The target is arsenate reductase from Verrucomicrobiota.

Target sequence: MYANLLFICTGNYYRSRFAEAVFNYHASARDLPWRAGSRGLAVGPTPFPLSPFARSRLQELGIPLSHTRQFPLSLSEEDLAQAAHAIALQEREHRPMIARLFPEWVGRIRFWDIDDVDRSPAAIALPKLENHVLLLLNELAGVASETGSRRMPLESPGGGRARSAERLAWRRSNL

Starting nanobody, numbered sequentially like the target: QVQLVESGGGLVQPGRSLRLSCAASGYISSISIMAWYRQAPGKQRELVASIASDGYTYYADSVKGRFTISRDNGKNTVYLQMNSLKPEDTAVYYCNVNPRNYWGQGTQVTVSS

Backbone model:
Amino acid sequence: MYANLLFICTGNYYRSRFAEAVFNYHASARDLPWRAGSRGLAVGPTPFPLSPFARSRLQELGIPLSHTRQFPLSLSEEDLAQAAHAIALQEREHRPMIARLFPEWVGRIRFWDIDDVDRSPAAIALPKLENHVLLLLNELAGVASETGSRRMPLESPGGGRARSAERLAWRRSNL
Amino acid sequence: QVQLVESGGGLVQPGRSLRLSCAASGYISSISIMAWYRQAPGKQRELVASIASDGYTYYADSVKGRFTISRDNGKNTVYLQMNSLKPEDTAVYYCNVNPRNYWGQGTQVTVSS
């Protein structure tokens, strides 16, 4: 069974699709019990189903496009409710959008600092995003290993302290 | 600032061809994607075709096999060859460039007997 991770950007065209593909490729290769999806806060028309910047970098990395969804998809509250963790890729941009659209969720989302192409070139932004994803995979491998090797108190009648502590540490991490 | 100038629109009979051009000028060093969109009266603007700087292309299903997008990087110009035109292709056609997301003013294409 896989725990679900959610990457969020504005259009679900470029940044979150790249993060999803990189995550899923490496999680699968490392046999980790994690899989990622991706969504957009304001999905609109795009010139491709996937940004050529993301496509080009994934091809350079040898990562098949099958590791990300085919088309942009808007974020729903159900997506947030079903995800174990959610990461919005640019705090300055995404925090106010989430606070407006999903106010009860903003405190439960991790924020990164990956700019869109209008502010940062893909040659800088995508290696930075890749590094964030790889560090996240290492973090989750420790959690997944700990979860798989001993009982976690997440089903405890007392409200799943281990899951609550994990979510708190998750929110405070700047990975 | 980038300026985009579309040309080549007009009135043609069904089954005929048109070739649209869009020339970019100004601060053009960062143009990576050039695209054609269209908007028919009462409808939302929709993607027709797009081309990346490396030549990768994408087409809407409704125009595949009939339309061909190409670009001349030396002239910063994108073209749309529109063959086998149908009345459903009637729209204002807009040029768009990315990542800066600049738009042209549009050129009217009307396909009517």

Every structure here is a computer prediction, and every effect is calculated from the modelled interface rather than measured.

## Position 56

We begin with Y56N in the nanobody's CDR2, and the predicted effect is strongly negative. In the starting design, our reference, Y56 lies against target F48 and R55. With asparagine, the model cannot place the binder reliably, which suggests that the broad aromatic ring matters.

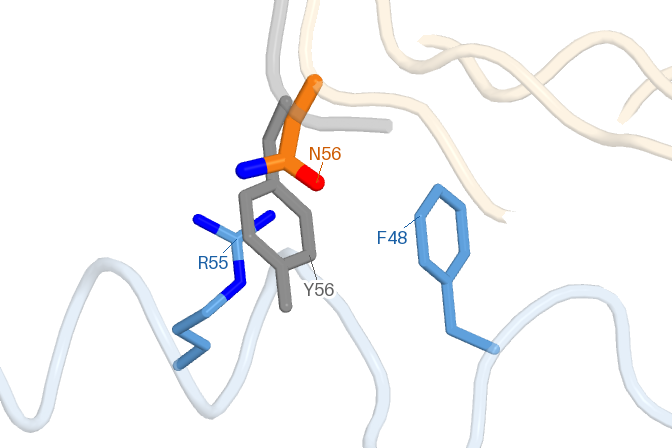
Binder Y56N beside target F48 and R55, with the old side chain gray, the new one orange and target residues blue. Only one of the repeated predictions is pictured each time, with dashes for its possible hydrogen bonds; a bond that most other predictions lack is treated as absent in the text.

## Position 33

I33V, in CDR1, is expected to hurt badly. The binder's isoleucine touches a nonpolar patch made of target P47, F48 and P52. Valine is only a carbon shorter, yet no dependable complex emerges, so the fit here is probably exacting.

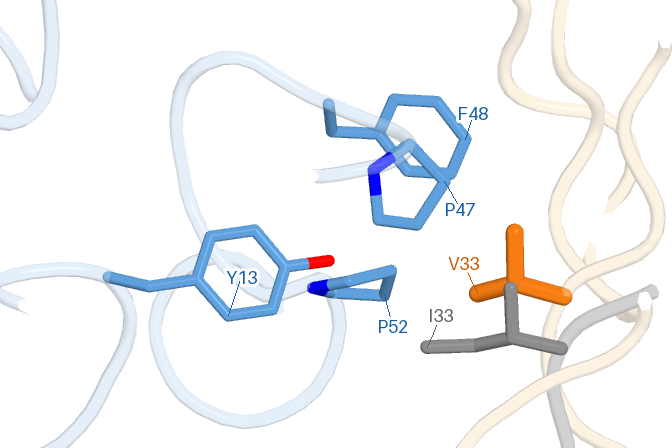
I33V near target P47, F48 and P52.

## Positions 52 and 98

For A52L/N98Y, the predicted effect is about neutral. In CDR2, leucine keeps alanine's contact with target P52 and adds F48. In CDR3, tyrosine rests on target Y13 and P47, where asparagine only grazed P47. Binder Y37 also gains target P45, while binder P99 loses target V117. Extra contact need not mean a better design, and the reference stays.

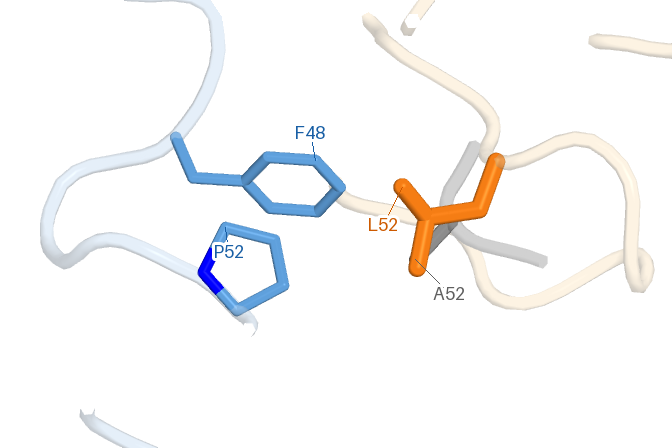
A52L beside target F48 and P52.

## Position 50

S50G has a large negative predicted effect. This CDR2 serine sits against target P47 and F48 and hydrogen-bonds to the backbone of P47. Glycine has no hydroxyl and makes the chain more flexible, and either could explain why the binder's placement becomes uncertain.

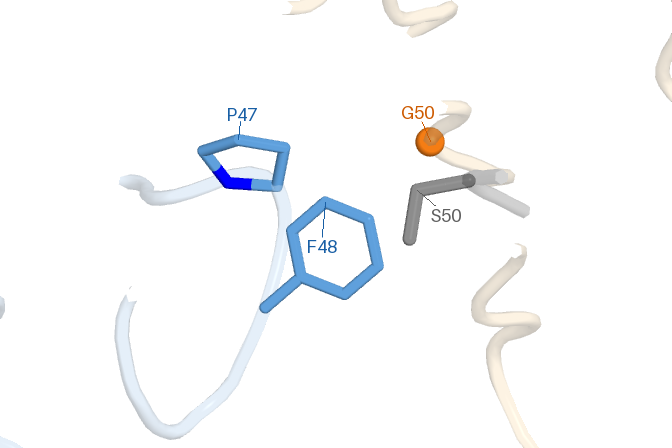
S50G beside target P47 and F48.

## Positions 32, 56, 98 and 99

Now take S32Y/Y56N/N98F/P99V, which is expected to hurt greatly. In the reference, binder S32 meets target F53, N98 brushes target P47, and P99 meets target V117. The mutant has no reliable placement. Since Y56N is damaging alone, we learn little about its companions.

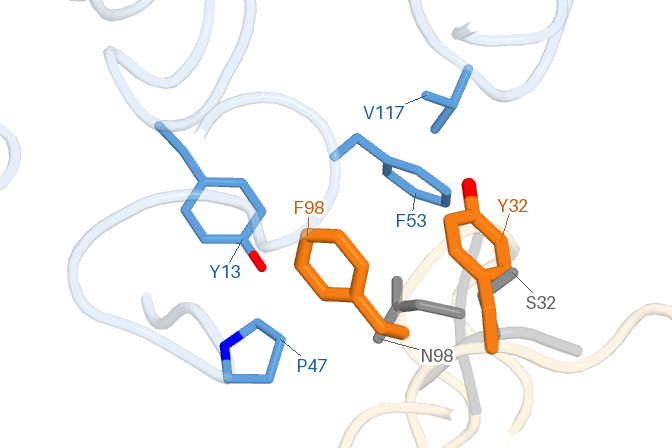
N98F and S32Y overlaid on the reference pose, with target Y13, P47, F53 and V117.

## Positions 33, 51, 52 and 99

With I33R/I51N/A52S/P99E, the predicted effect is sharply negative. Binder I33 and A52 cover the patch around target P52, while I51 skims target F48 and P99 touches target V117. All become polar or charged, and no convincing complex forms. Burying such groups against nonpolar surface is costly, though we cannot single one out.

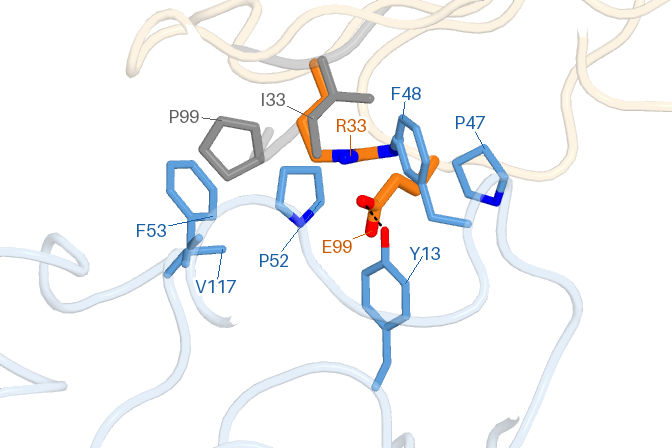
I33R and P99E with target P47, F48, P52 and V117.

## Positions 33 and 98

I33L/N98F is also expected to hurt severely. Leucine moves the branch point of the side chain facing target P47, F48 and P52, and phenylalanine adds bulk near target P47. The model loses confidence in the complex. Shape may matter as much as greasiness, but neither substitution is isolated.

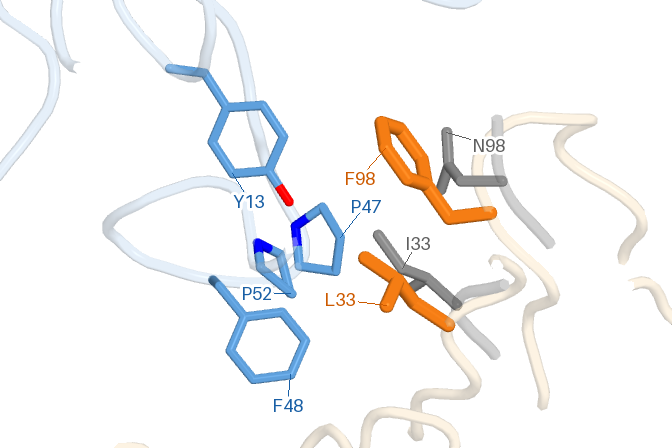
I33L and N98F with target Y13, P47, F48 and P52.

## Position 58

Next comes Y58H in CDR2, and its predicted effect is positive. Histidine lies against target F48 and P49, just as tyrosine does. A flat ring suits those neighbours in either case, and the contacts do not explain the gain. This mutant becomes the reference.

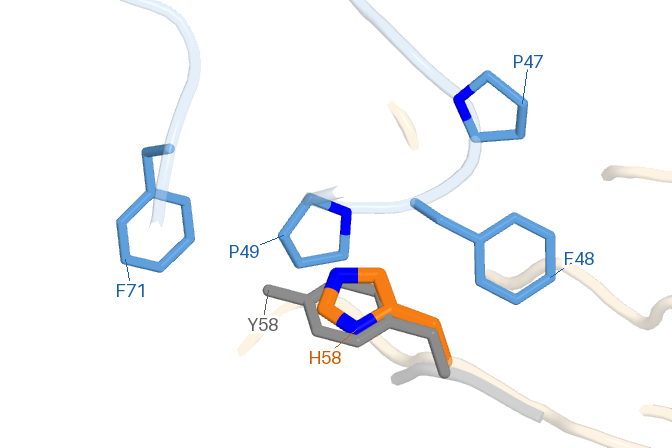
Y58H with target P47, F48, P49 and F71.

## Positions 51, 57, 99 and 100

I51Y/T57V/P99F/R100N is expected to hurt a great deal. Binder I51 and T57 only graze target F48, P99 touches target V117, and R100 has no stable partner. Despite those modest roles, the mutant cannot be placed with confidence. Altered loop shape is one possible cause.

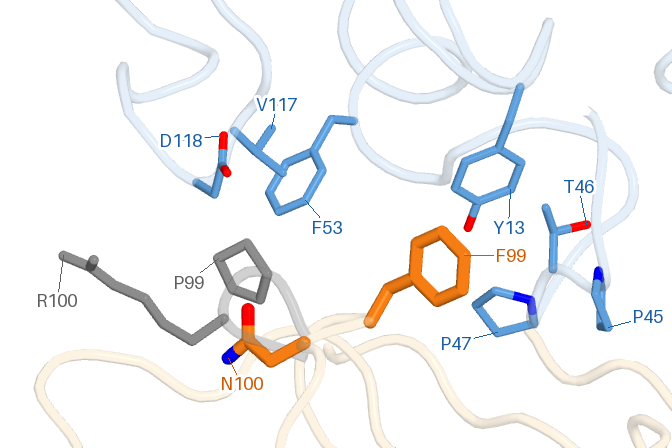
P99F and R100N overlaid on the reference pose, near target Y13, P47, V117 and D118.

## Position 33 alongside H58

We return to I33V, now with H58 present, and the predicted effect is again strongly negative. Shortening the side chain that meets target P47, F48 and P52 leaves no trustworthy complex in either background.

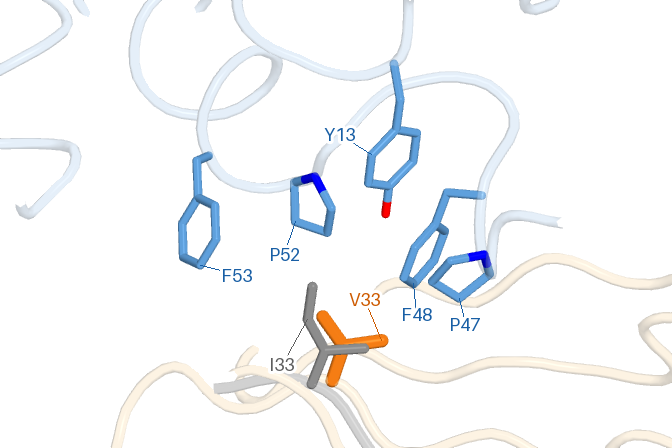
I33V among target P47, F48, P52 and F53.

## Positions 33 and 100

What about I33Y/R100Q? It is expected to hurt badly, and the binding geometry is unresolved. Binder R100 has no lasting contact to lose, so suspicion falls on tyrosine crowding the space by target P47, F48 and P52, although this pair cannot prove it.

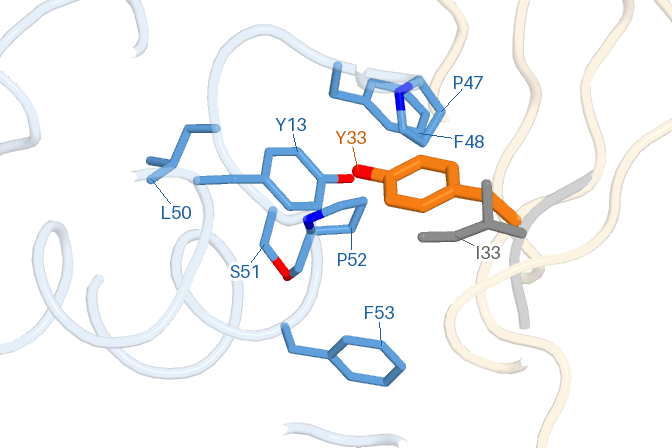
I33Y overlaid on the reference pose, near target P47, F48, P52 and F53.

## Positions 56, 58, 99 and 100

Y56I/H58Y/P99W/R100D gives a large negative predicted effect. It removes the ring lying against target F48 and R55, undoes the histidine substitution, and changes both bulk and charge in CDR3. Without a reliable structure, we cannot apportion the loss.

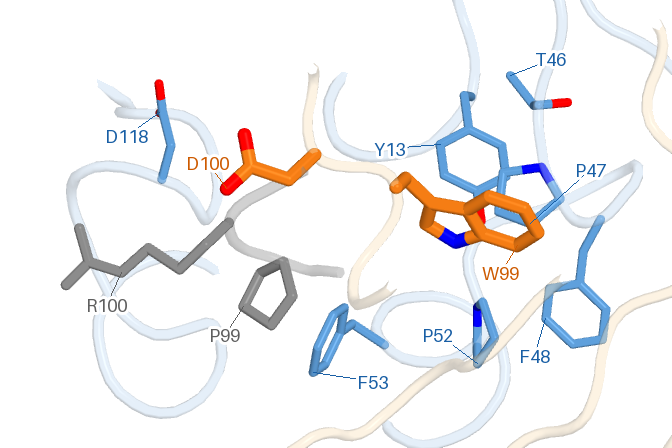
P99W and R100D overlaid on the reference pose, near target Y13, T46, P47 and D118.

## Positions 56 and 58

Y56T/H58Y is expected to hurt, though less drastically. The binder's restored Y58 still meets target F48 and P49, but T56 hardly reaches target F48 and R55. Both the thinner packing and the reversal of Y58H may contribute. The reference keeps Y56 and H58.

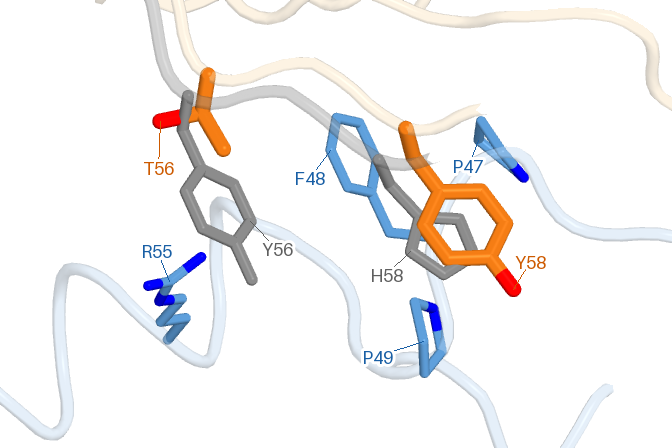
H58Y and Y56T with target P47, F48, P49 and R55.

## Position 31

For I31S in CDR1, the predicted effect is strongly negative. Binder I31 makes no persistent contact with the target, so lost contacts do not explain why the complex becomes uncertain. Perhaps it supports the loop that presents binder I33.

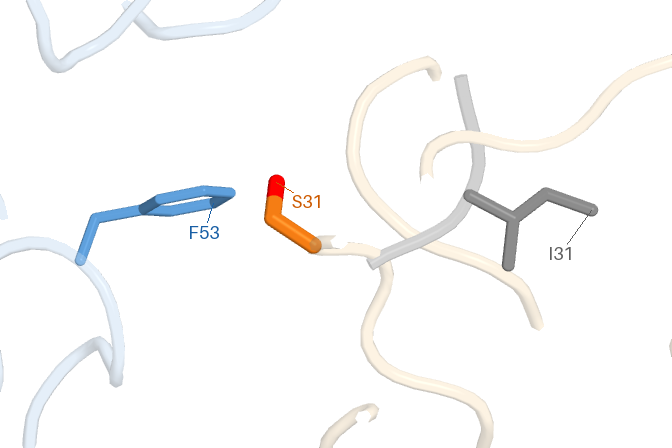
I31S overlaid on the reference pose, with target F53.

## Positions 99 and 101

P99W/N101R, in CDR3, is expected to help. Where proline touched target V117, tryptophan spreads across target Y13, G44, P45, T46 and P47 and hydrogen-bonds to the backbone of P45. Arginine reaches target D118, whereas asparagine had no steady partner. The binder's framework Y37 joins in, resting on target P45 and hydrogen-bonding to its backbone.

Tryptophan's wide ring and hydrogen-bond donor plausibly suit this loop, but the substitutions arrive together and share the credit. Both join H58 in the new reference.

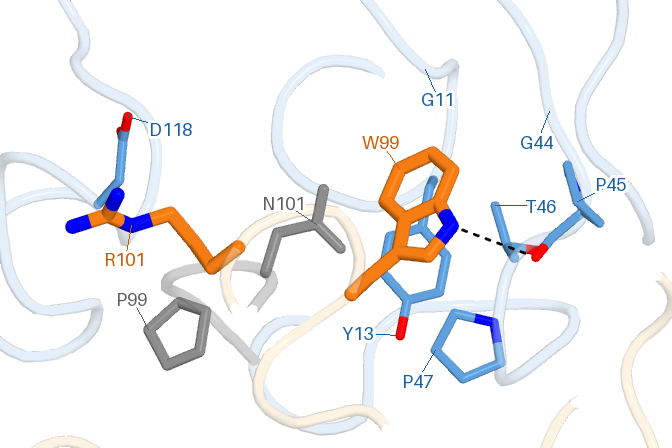
P99W and N101R near target Y13, G44 to P47 and D118, with the previous binder overlaid on the new pose.

## Positions 30, 32, 58 and 100

The predicted effect of S30G/S32L/H58Y/R100P is positive. Binder position 30 has no steady contact before or after. L32 keeps serine's partner, target F53, and offers it more nonpolar surface. Y58 meets target F48 and P49, as histidine did. P100 gives up a hydrogen bond that R100 makes in this reference to the backbone of target A42, but may stiffen CDR3.

All four carry forward. We cannot say which drives the gain, or whether tyrosine itself now beats histidine.

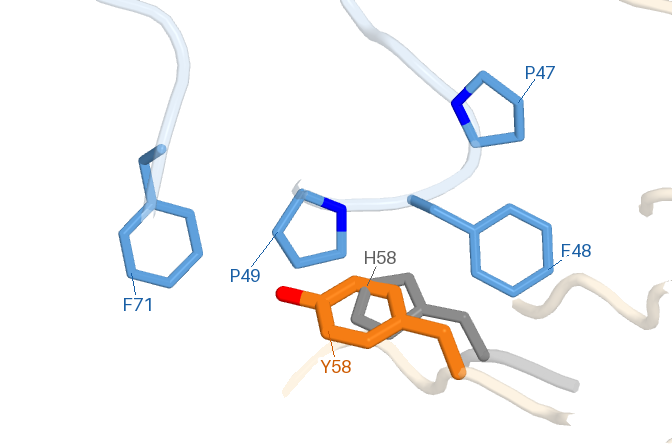
H58Y with target P47, F48, P49 and F71.

## Positions 30, 99, 100 and 101

G30S/W99F/P100R/R101N is expected to hurt greatly. In the reference, binder G30 and P100 have no stable partners and R101 only brushes target D118, while W99 covers target G44 through P47. Phenylalanine is smaller and lacks the ring NH, a plausible reason why no reliable complex appears, though the three reversions may also matter. The reference stands.

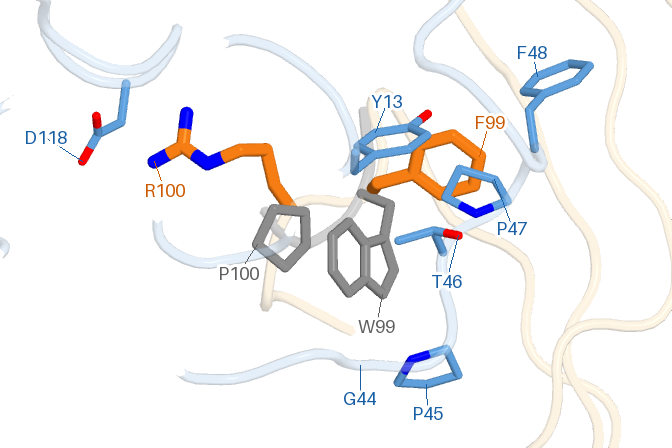
W99F and P100R overlaid on the reference pose, near target Y13, G44 to F48 and D118.

## What the predictions favor

The best design overall carries S30G/S32L/P99W/R100P/N101R. Relative to the start, the predicted effect is strongly positive, and the interface is modelled with confidence.

Final sequence: QVQLVESGGGLVQPGRSLRLSCAASGYISGILIMAWYRQAPGKQRELVASIASDGYTYYADSVKGRFTISRDNGKNTVYLQMNSLKPEDTAVYYCNVNWPRYWGQGTQVTVSS

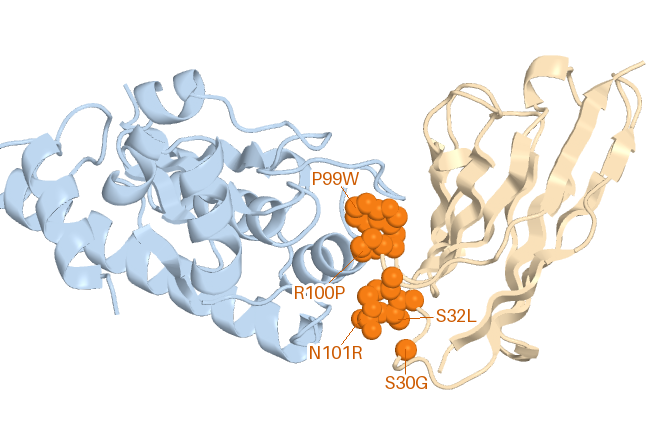
The final complex, with the target pale blue, the binder pale orange and side chains that differ from the start as orange spheres.

So what does this target want? The predictions favor close nonpolar packing along its proline-rich stretch from G44 to F53, with hydrogen bonds to the backbone. At the centre, they favor isoleucine at binder position 33 and serine at 50, both against target P47 and F48. Binder L47 and A52 flank them, touching target P47 and P52 respectively.

Rings suit the binder's CDR2: tyrosine at 56, and tyrosine or histidine at 58. Beside them, binder D54 forms a salt bridge with target R55. The best design also sets L32 against target F53, and uses W99 and Y37 to hold the backbone of target P45. Tryptophan at 99 is no guarantee, since it also appears in a poor mutant lacking Y56.

The predictions argue against shortening I33, removing the side chain of S50, trading Y56 for a small polar residue, or putting serine in place of I31. More tentatively, since the evidence comes from combined substitutions, they disfavor charge, extra bulk or different branching at binder position 33, and a smaller ring at 99.